The target, a CheX-like chemotaxis phosphatase domain protein from Bacteriovoracales: MILLLISIKGLIIMSDNYFVKFSKPFLDALSETFEMMVQTKISAHSPKIKTNNVAHGDITALIGMNGKVERDGQEKDFKGLMAISWPEDMYVKLAGRMLFEEYTEYCEDIADSGAEICNIVMGNAKNGLTPLGYKIDMATPSTVRGKNHEIKYPAKTTVVEITLSCDLGDFSLELCYQEHAINS

The starting design, a 63-residue minibinder: GYSVDEYWGEIARALRNATQRVFDAIDEAERRLSPGRFLRLMERIEGNQNLPEILAMLQRAMA

Backbone model:
Amino acid sequence: MILLLISIKGLIIMSDNYFVKFSKPFLDALSETFEMMVQTKISAHSPKIKTNNVAHGDITALIGMNGKVERDGQEKDFKGLMAISWPEDMYVKLAGRMLFEEYTEYCEDIADSGAEICNIVMGNAKNGLTPLGYKIDMATPSTVRGKNHEIKYPAKTTVVEITLSCDLGDFSLELCYQEHAINS
Amino acid sequence: GYSVDEYWGEIARALRNATQRVFDAIDEAERRLSPGRFLRLMERIEGNQNLPEILAMLQRAMA
Repeated sequence: MILLLISIKGLIIMSDNYFVKFSKPFLDALSETFEMMVQTKISAHSPKIKTNNVAHGDITALIGMNGKVERDGQEKDFKGLMAISWPEDMYVKLAGRMLFEEYTEYCEDIADSGAEICNIVMGNAKNGLTPLGYKIDMATPSTVRGKNHEIKYPAKTTVVEITLSCDLGDFSLELCYQEHAINS
Repeated sequence: GYSVDEYWGEIARALRNATQRVFDAIDEAERRLSPGRFLRLMERIEGNQNLPEILAMLQRAMA
């Protein structure tokens, strides 16, 4: 019993600590990307631990990641996901800024704008993670559109949701991260 | 709101608060459940890193 409780609590504490360290390069990259590509500054509201799979927005762009991290002579597998969700009317305006054009409605010309943001944010975050011992395999971003669409997260991991504000409105960032030991 | 430069500390606070709720619920379950039921519940939780899911499992077991 005592060893099982130590294992349960120890895993949770370790996971929380590494989640926080993992998240910083993403927040920095997101802020920089919005300033450069959308010409806006972002600010954040208090984060929440997400309790369901329903996206907070009409359009979600998401990118998964996995790979290895080396710490103290030990190599571990990791998995993570970043998702960004927007109301559709905000997404149209945001895509217009990225493309230097005006759009009044969702169309195929802007369908990839969210995935492009994911690629840029993830690429910049990866640069911040490499010095920390991460070797990251990025997936291709995907996009989901629809009212009350759901996001498929990695199993048995905590998802942190952050509401962000800029001059175009409010949008949502979701992050999750977990590590697993590799047999040595 | 918070500036993004300060925000990762807020993520740490949110995770610590959720973790503390889980740990408090584990302590309460140990007090309220029989040793056998508590052991089986801990075995079900082992390896799970989803804090809301763990908390819901603990609360349901004590309802």

The binder's first helix lies along a largely hydrophobic stretch of the target, running from Leu27 and Pro47 past Phe19 and Val160 to Ile12, with acidic Asp16 alongside. Its second helix covers the target's Met1, Leu4, Leu5 and Ile8, and the following loop makes backbone hydrogen bonds to the target's Lys156 and Thr158. Every structure and binding outcome here is computed, not measured.

The first mutant changes the binder's Leu15 to Lys. The leucine sits in the first helix, against the target's Asp16, Phe19, Ile49 and Val160. The result is a poorer predicted binder. Lysine forms a salt bridge with Asp16 but loses Ile49, and the ion pair probably cannot repay the cost of putting a charge among greasy side chains.

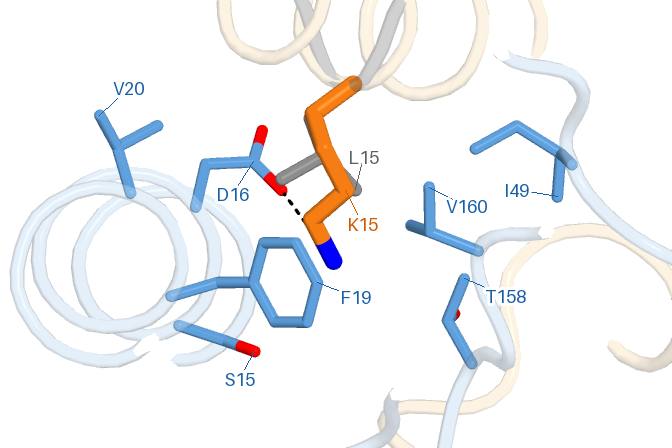
Leu15 to Lys near the target's Asp16, Phe19, Ile49 and Val160, with the old side chain gray, the new one orange and target residues blue. These views use one predicted model apiece and draw its polar contacts as dashes; the description keeps to bonds found in a majority of the models.

One turn along comes Thr19 to Pro. The threonine touches the target's Ile12 and hydrogen-bonds to Asp16. This mutant is strongly disfavored by the calculation, which finds no reliable placement for it. Proline lacks both the hydroxyl and a backbone NH, and likely disrupts the middle of the helix.

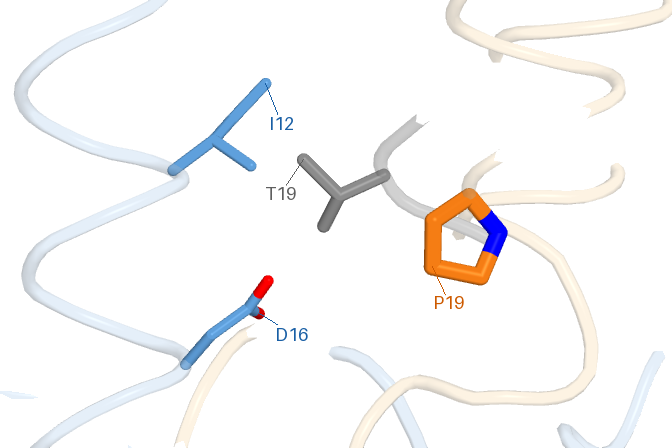
Thr19 to Pro, overlaid on the earlier design's pose, beside the target's Ile12 and Asp16.

Next is Ala14 to Tyr, at a first-helix position that only grazes the target's Pro47 and Ile49. The mutant is predicted to bind more weakly. Tyrosine contacts both residues and Lys48, and hydrogen-bonds to the Ile49 backbone, but the binder's Ile11 loses the target's Pro47 and Val160. The ring may be nudging the helix out of its seat.

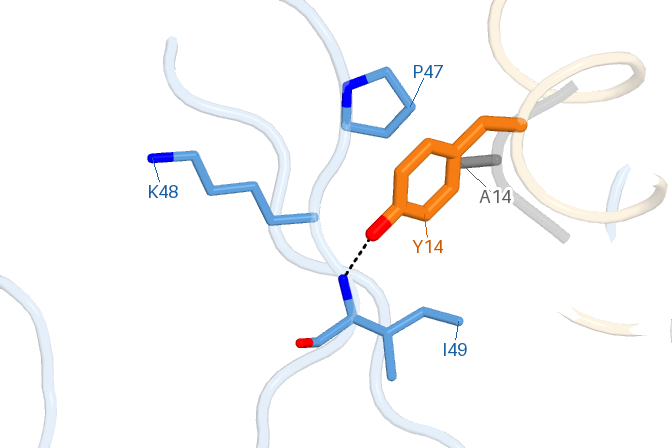
Ala14 to Tyr by the target's Pro47, Lys48 and Ile49.

Two changes then arrive together, Tyr7 to Leu and Thr19 to Arg. Tyr7, early in the first helix, touches the target's Leu27, Ile162 and the loop from Ala44 to Pro47, hydrogen-bonding to the His45 backbone. Thr19 meets Ile12 and Asp16. The pair is predicted to bind more tightly and becomes the current lead. Leucine keeps the hydrophobic contacts, while the binder's Tyr2 takes over the target's His45 and Ser46. Arginine lies across the target's Ile12 and Ile13 and forms a salt bridge with Asp16. Both look chemically sensible, but neither can take sole credit.

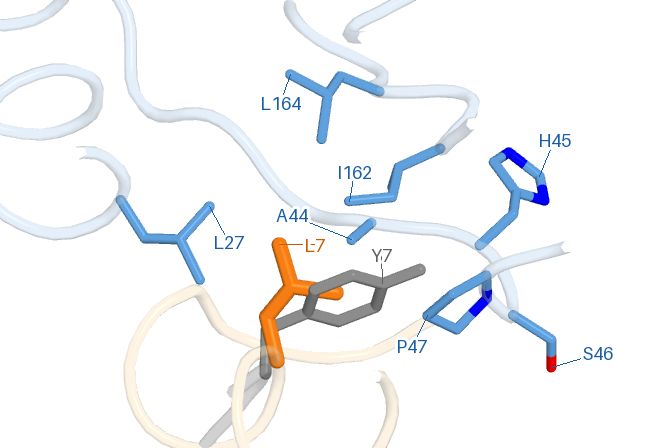
Tyr7 to Leu among the target's Leu27, Ala44, His45, Pro47 and Ile162.

In the binder's loop, Asn50 to Thr replaces a residue that touches the target's Lys156 and Thr157 and hydrogen-bonds to the backbone of each. The mutant is expected to be a much weaker binder. Threonine stays close, but both bonds vanish, and the binder's Glu46 and Gln49 lose contacts with the target's first helix. A side chain branched so near the backbone may not suit this loop's shape.

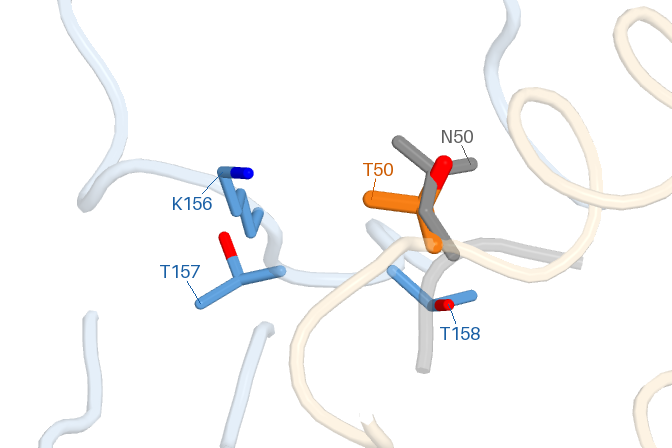
Asn50 to Thr beside the target's Lys156, Thr157 and Thr158.

The next mutant combines Leu7 to Tyr with Phe23 to Asp. Leu7 rests on the target's Leu27, Ala44, Pro47 and Ile162, while Phe23, farther down the same helix, covers Lys9, Ile12 and Ile13. This is a far poorer predicted binder. Tyrosine regains its bond to His45, but aspartate hardly reaches Lys9 and leaves both isoleucines. Trading a hydrophobic cover for a charge is a plausible cause, though the tyrosine may contribute.

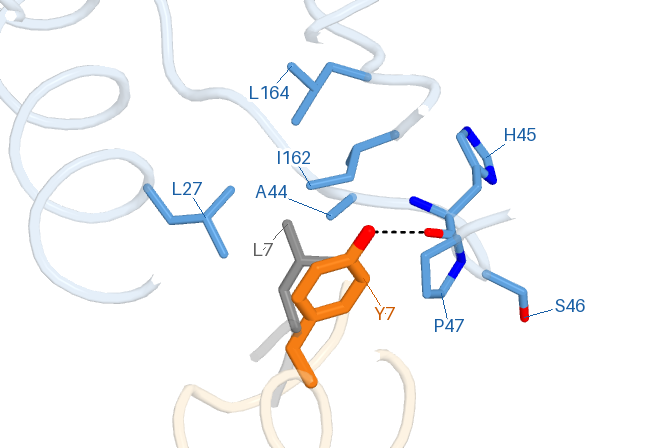
Leu7 to Tyr near the target's Leu27, His45, Pro47 and Ile162.

Ala12 to Met comes with Leu51 to Val. Ala12, in the first helix, touches the target's Val20. Leu51, opening the third helix, contacts Ile12 and bonds through its backbone to Thr158. The calculation disfavors the pair. Methionine adds the target's Asn17, while valine keeps the backbone bond but falls short of Ile12, a gap that may explain part of the decline.

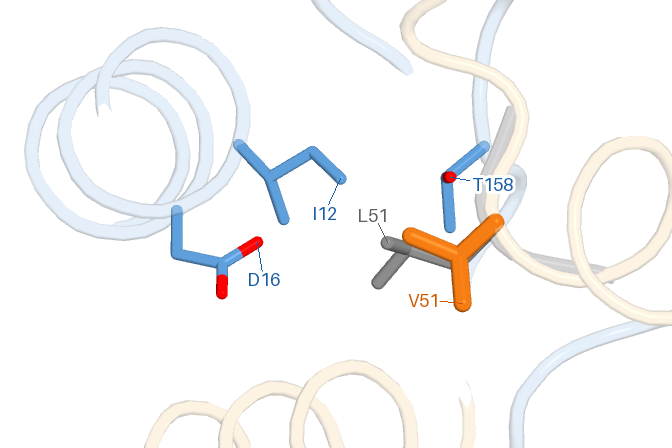
Leu51 to Val near the target's Ile12, Asp16 and Thr158.

Back near the start of the first helix, Trp8 to Pro replaces a ring that lies against the target's Val20 and Lys24. The mutant is a better predicted binder, so it takes over as the current lead, with Leu7 and Arg19 retained. Proline keeps Lys24 and exchanges Val20 for Leu27. Helices tolerate proline best near their beginning, and a compact residue may let this one settle against the target.

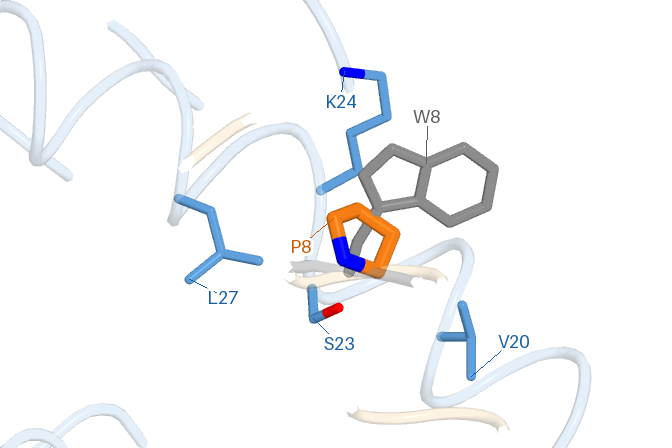
Trp8 to Pro by the target's Val20, Lys24 and Leu27.

Pro8 to Tyr is then paired with Glu46 to Asp. The proline touches the target's Lys24 and Leu27, and Glu46, in the binder's loop, touches Leu4 and Ile8. Together they are expected to make a weaker binder. Aspartate preserves the glutamate's contacts, whereas tyrosine loses Leu27. That fits the idea that large aromatics suit position 8 poorly, without proving it.

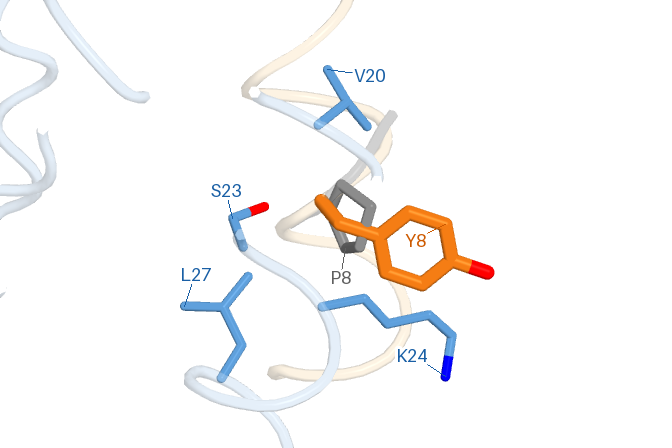
Pro8 to Tyr by the target's Lys24 and Leu27.

Another mutant carries Arg19 to Tyr and Gly47 to Met. The arginine spans the target's Ile12 and Ile13 and pairs with Asp16, while the loop glycine just brushes Leu11. The calculation disfavors this combination. Tyrosine hydrogen-bonds to the target's backbone at Ile12 and Asp16 but gives up the salt bridge, and methionine only skims His180. Losing either the ion pair or glycine's flexibility could be responsible.

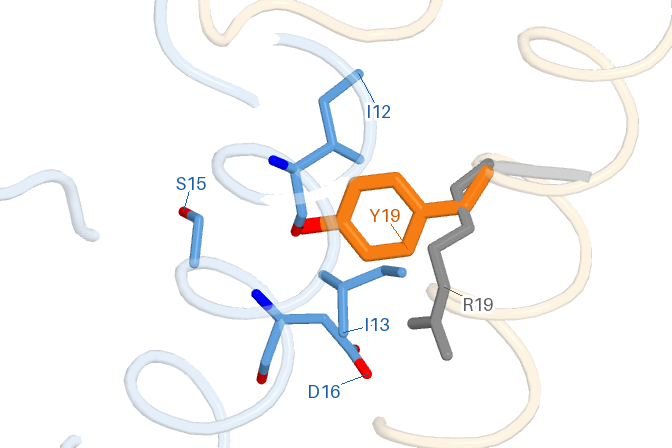
Arg19 to Tyr near the target's Ile12, Ile13 and Asp16.

Ile11 to Leu and Phe23 to Ile both fall in the first helix. Ile11 nestles against the target's Pro47, Val160 and Ile162, and Phe23 against Lys9, Ile12 and Ile13. The mutant is predicted to bind more weakly. Leucine keeps Val160 but swaps its other partners for Phe19 and Val20, and the new isoleucine makes only glancing contact. Shape and reach seem to matter beyond hydrophobicity alone.

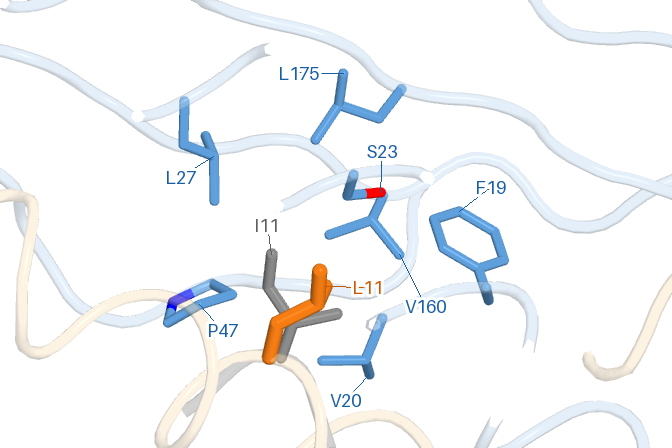
Ile11 to Leu among the target's Phe19, Val20, Pro47 and Val160.

Leu7 to Tyr returns, now with Phe38 to Trp. The leucine occupies the patch around the target's Leu27 and Ile162, and Phe38, in the second helix, touches Met1 and Leu5. The outcome is a poorer predicted binder. Tryptophan keeps the same partners and tyrosine again bonds to His45, but the binder's Val4 loses the target's Ser31 and Ile42. The bulkier residue at 7 may be crowding that end of the helix.

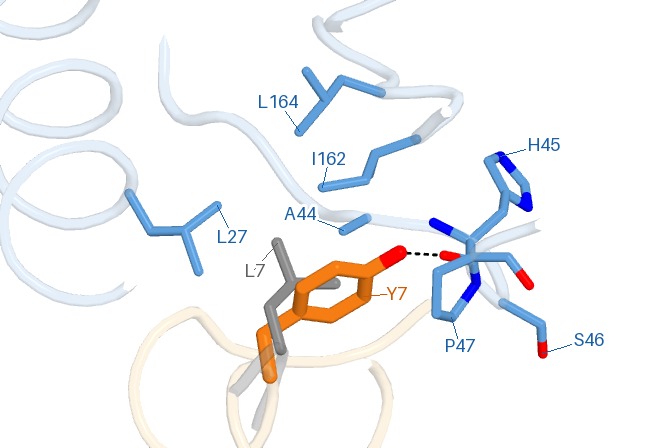
Leu7 to Tyr beside the target's Leu27, Ala44, His45 and Ile162.

Leu7 to Ile is tried with Leu39 to Lys. Leu7 sits in that same patch, and Leu39, in the second helix, touches only the target's Met1. Predicted binding is essentially unchanged, and the current lead stays. Both replacements keep their predecessors' contacts, suggesting that position 7 accepts either aliphatic shape and that 39 is peripheral enough to carry a charge.

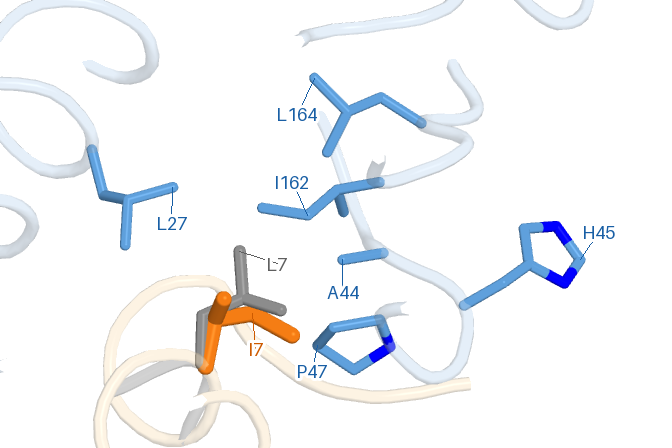
Leu7 to Ile among the target's Leu27, Ala44, Pro47 and Ile162.

Leu15 to Ala shortens the side chain that meets the target's Asp16, Phe19, Ile49 and Val160. This mutant is expected to be a weaker binder. Only the Asp16 contact survives. Taken with the earlier lysine, this implies that the pocket wants something both sizeable and nonpolar.

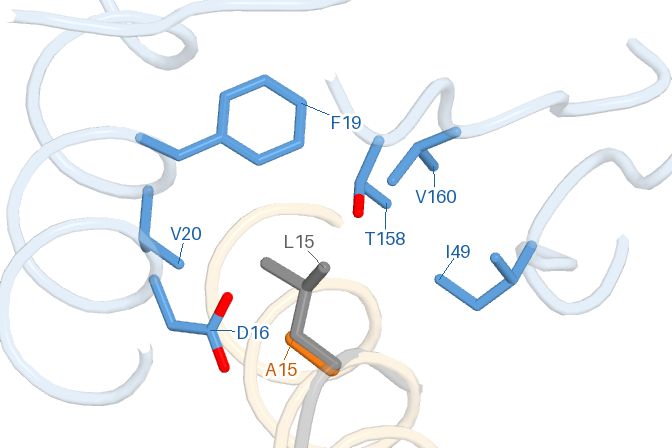
Leu15 to Ala near the target's Asp16, Phe19, Ile49 and Val160.

Phe23 to Asp now accompanies Asn48 to Trp. Phe23 covers the target's Lys9, Ile12 and Ile13, and Asn48, in the binder's loop, touches Lys156. The pair is predicted to bind far more weakly. Tryptophan retains Lys156, but aspartate touches only Lys9, without a salt bridge. Both mutants carrying Asp23 fall steeply, which points to the uncovered isoleucines, although that change never appears alone.

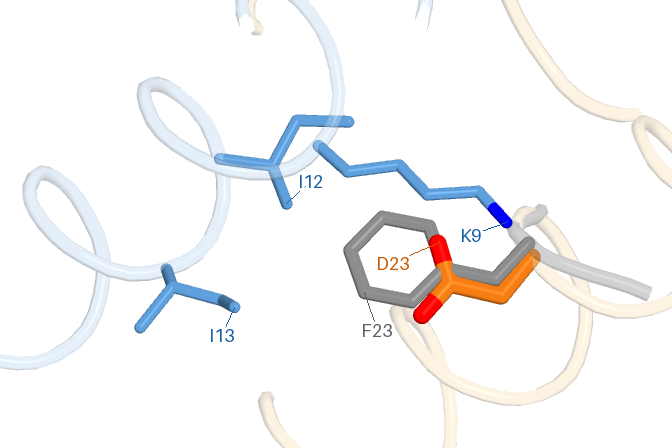
Phe23 to Asp by the target's Lys9, Ile12 and Ile13.

The best design overall carries Tyr7 to Leu, Trp8 to Pro and Thr19 to Arg. It is a far better predicted binder than the start, with a confidently modelled interface: GYSVDELPGEIARALRNARQRVFDAIDEAERRLSPGRFLRLMERIEGNQNLPEILAMLQRAMA

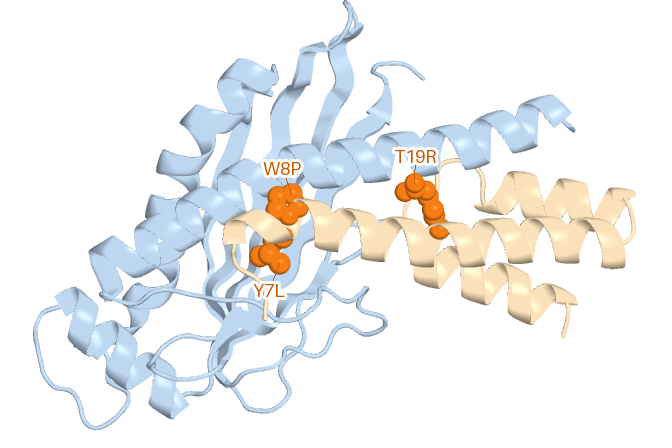
The final complex, with the target pale blue, the binder pale orange and the side chains that differ from the start as orange spheres.

For this target, the predictions favor a first helix with well-fitted nonpolar side chains: leucine or isoleucine at binder position 7, compact proline at 8, isoleucine at 11, leucine at 15 and phenylalanine at 23. They favor arginine at 19, where it can lie over the target's Ile12 and Ile13 and pair with Asp16. Beyond that helix, they favor keeping Asn50 with its bonds to the target's backbone, and probably Leu51 against the target's Ile12. The evidence at 7, 11, 19, 23 and 51 comes from paired changes, so those preferences are less certain.

The calculations argue against proline at 19, a large ring at 14, threonine at 50, and charged or shortened side chains at 15 and probably 23. An extra hydrogen bond or salt bridge does not appear to compensate for disturbing the hydrophobic fit.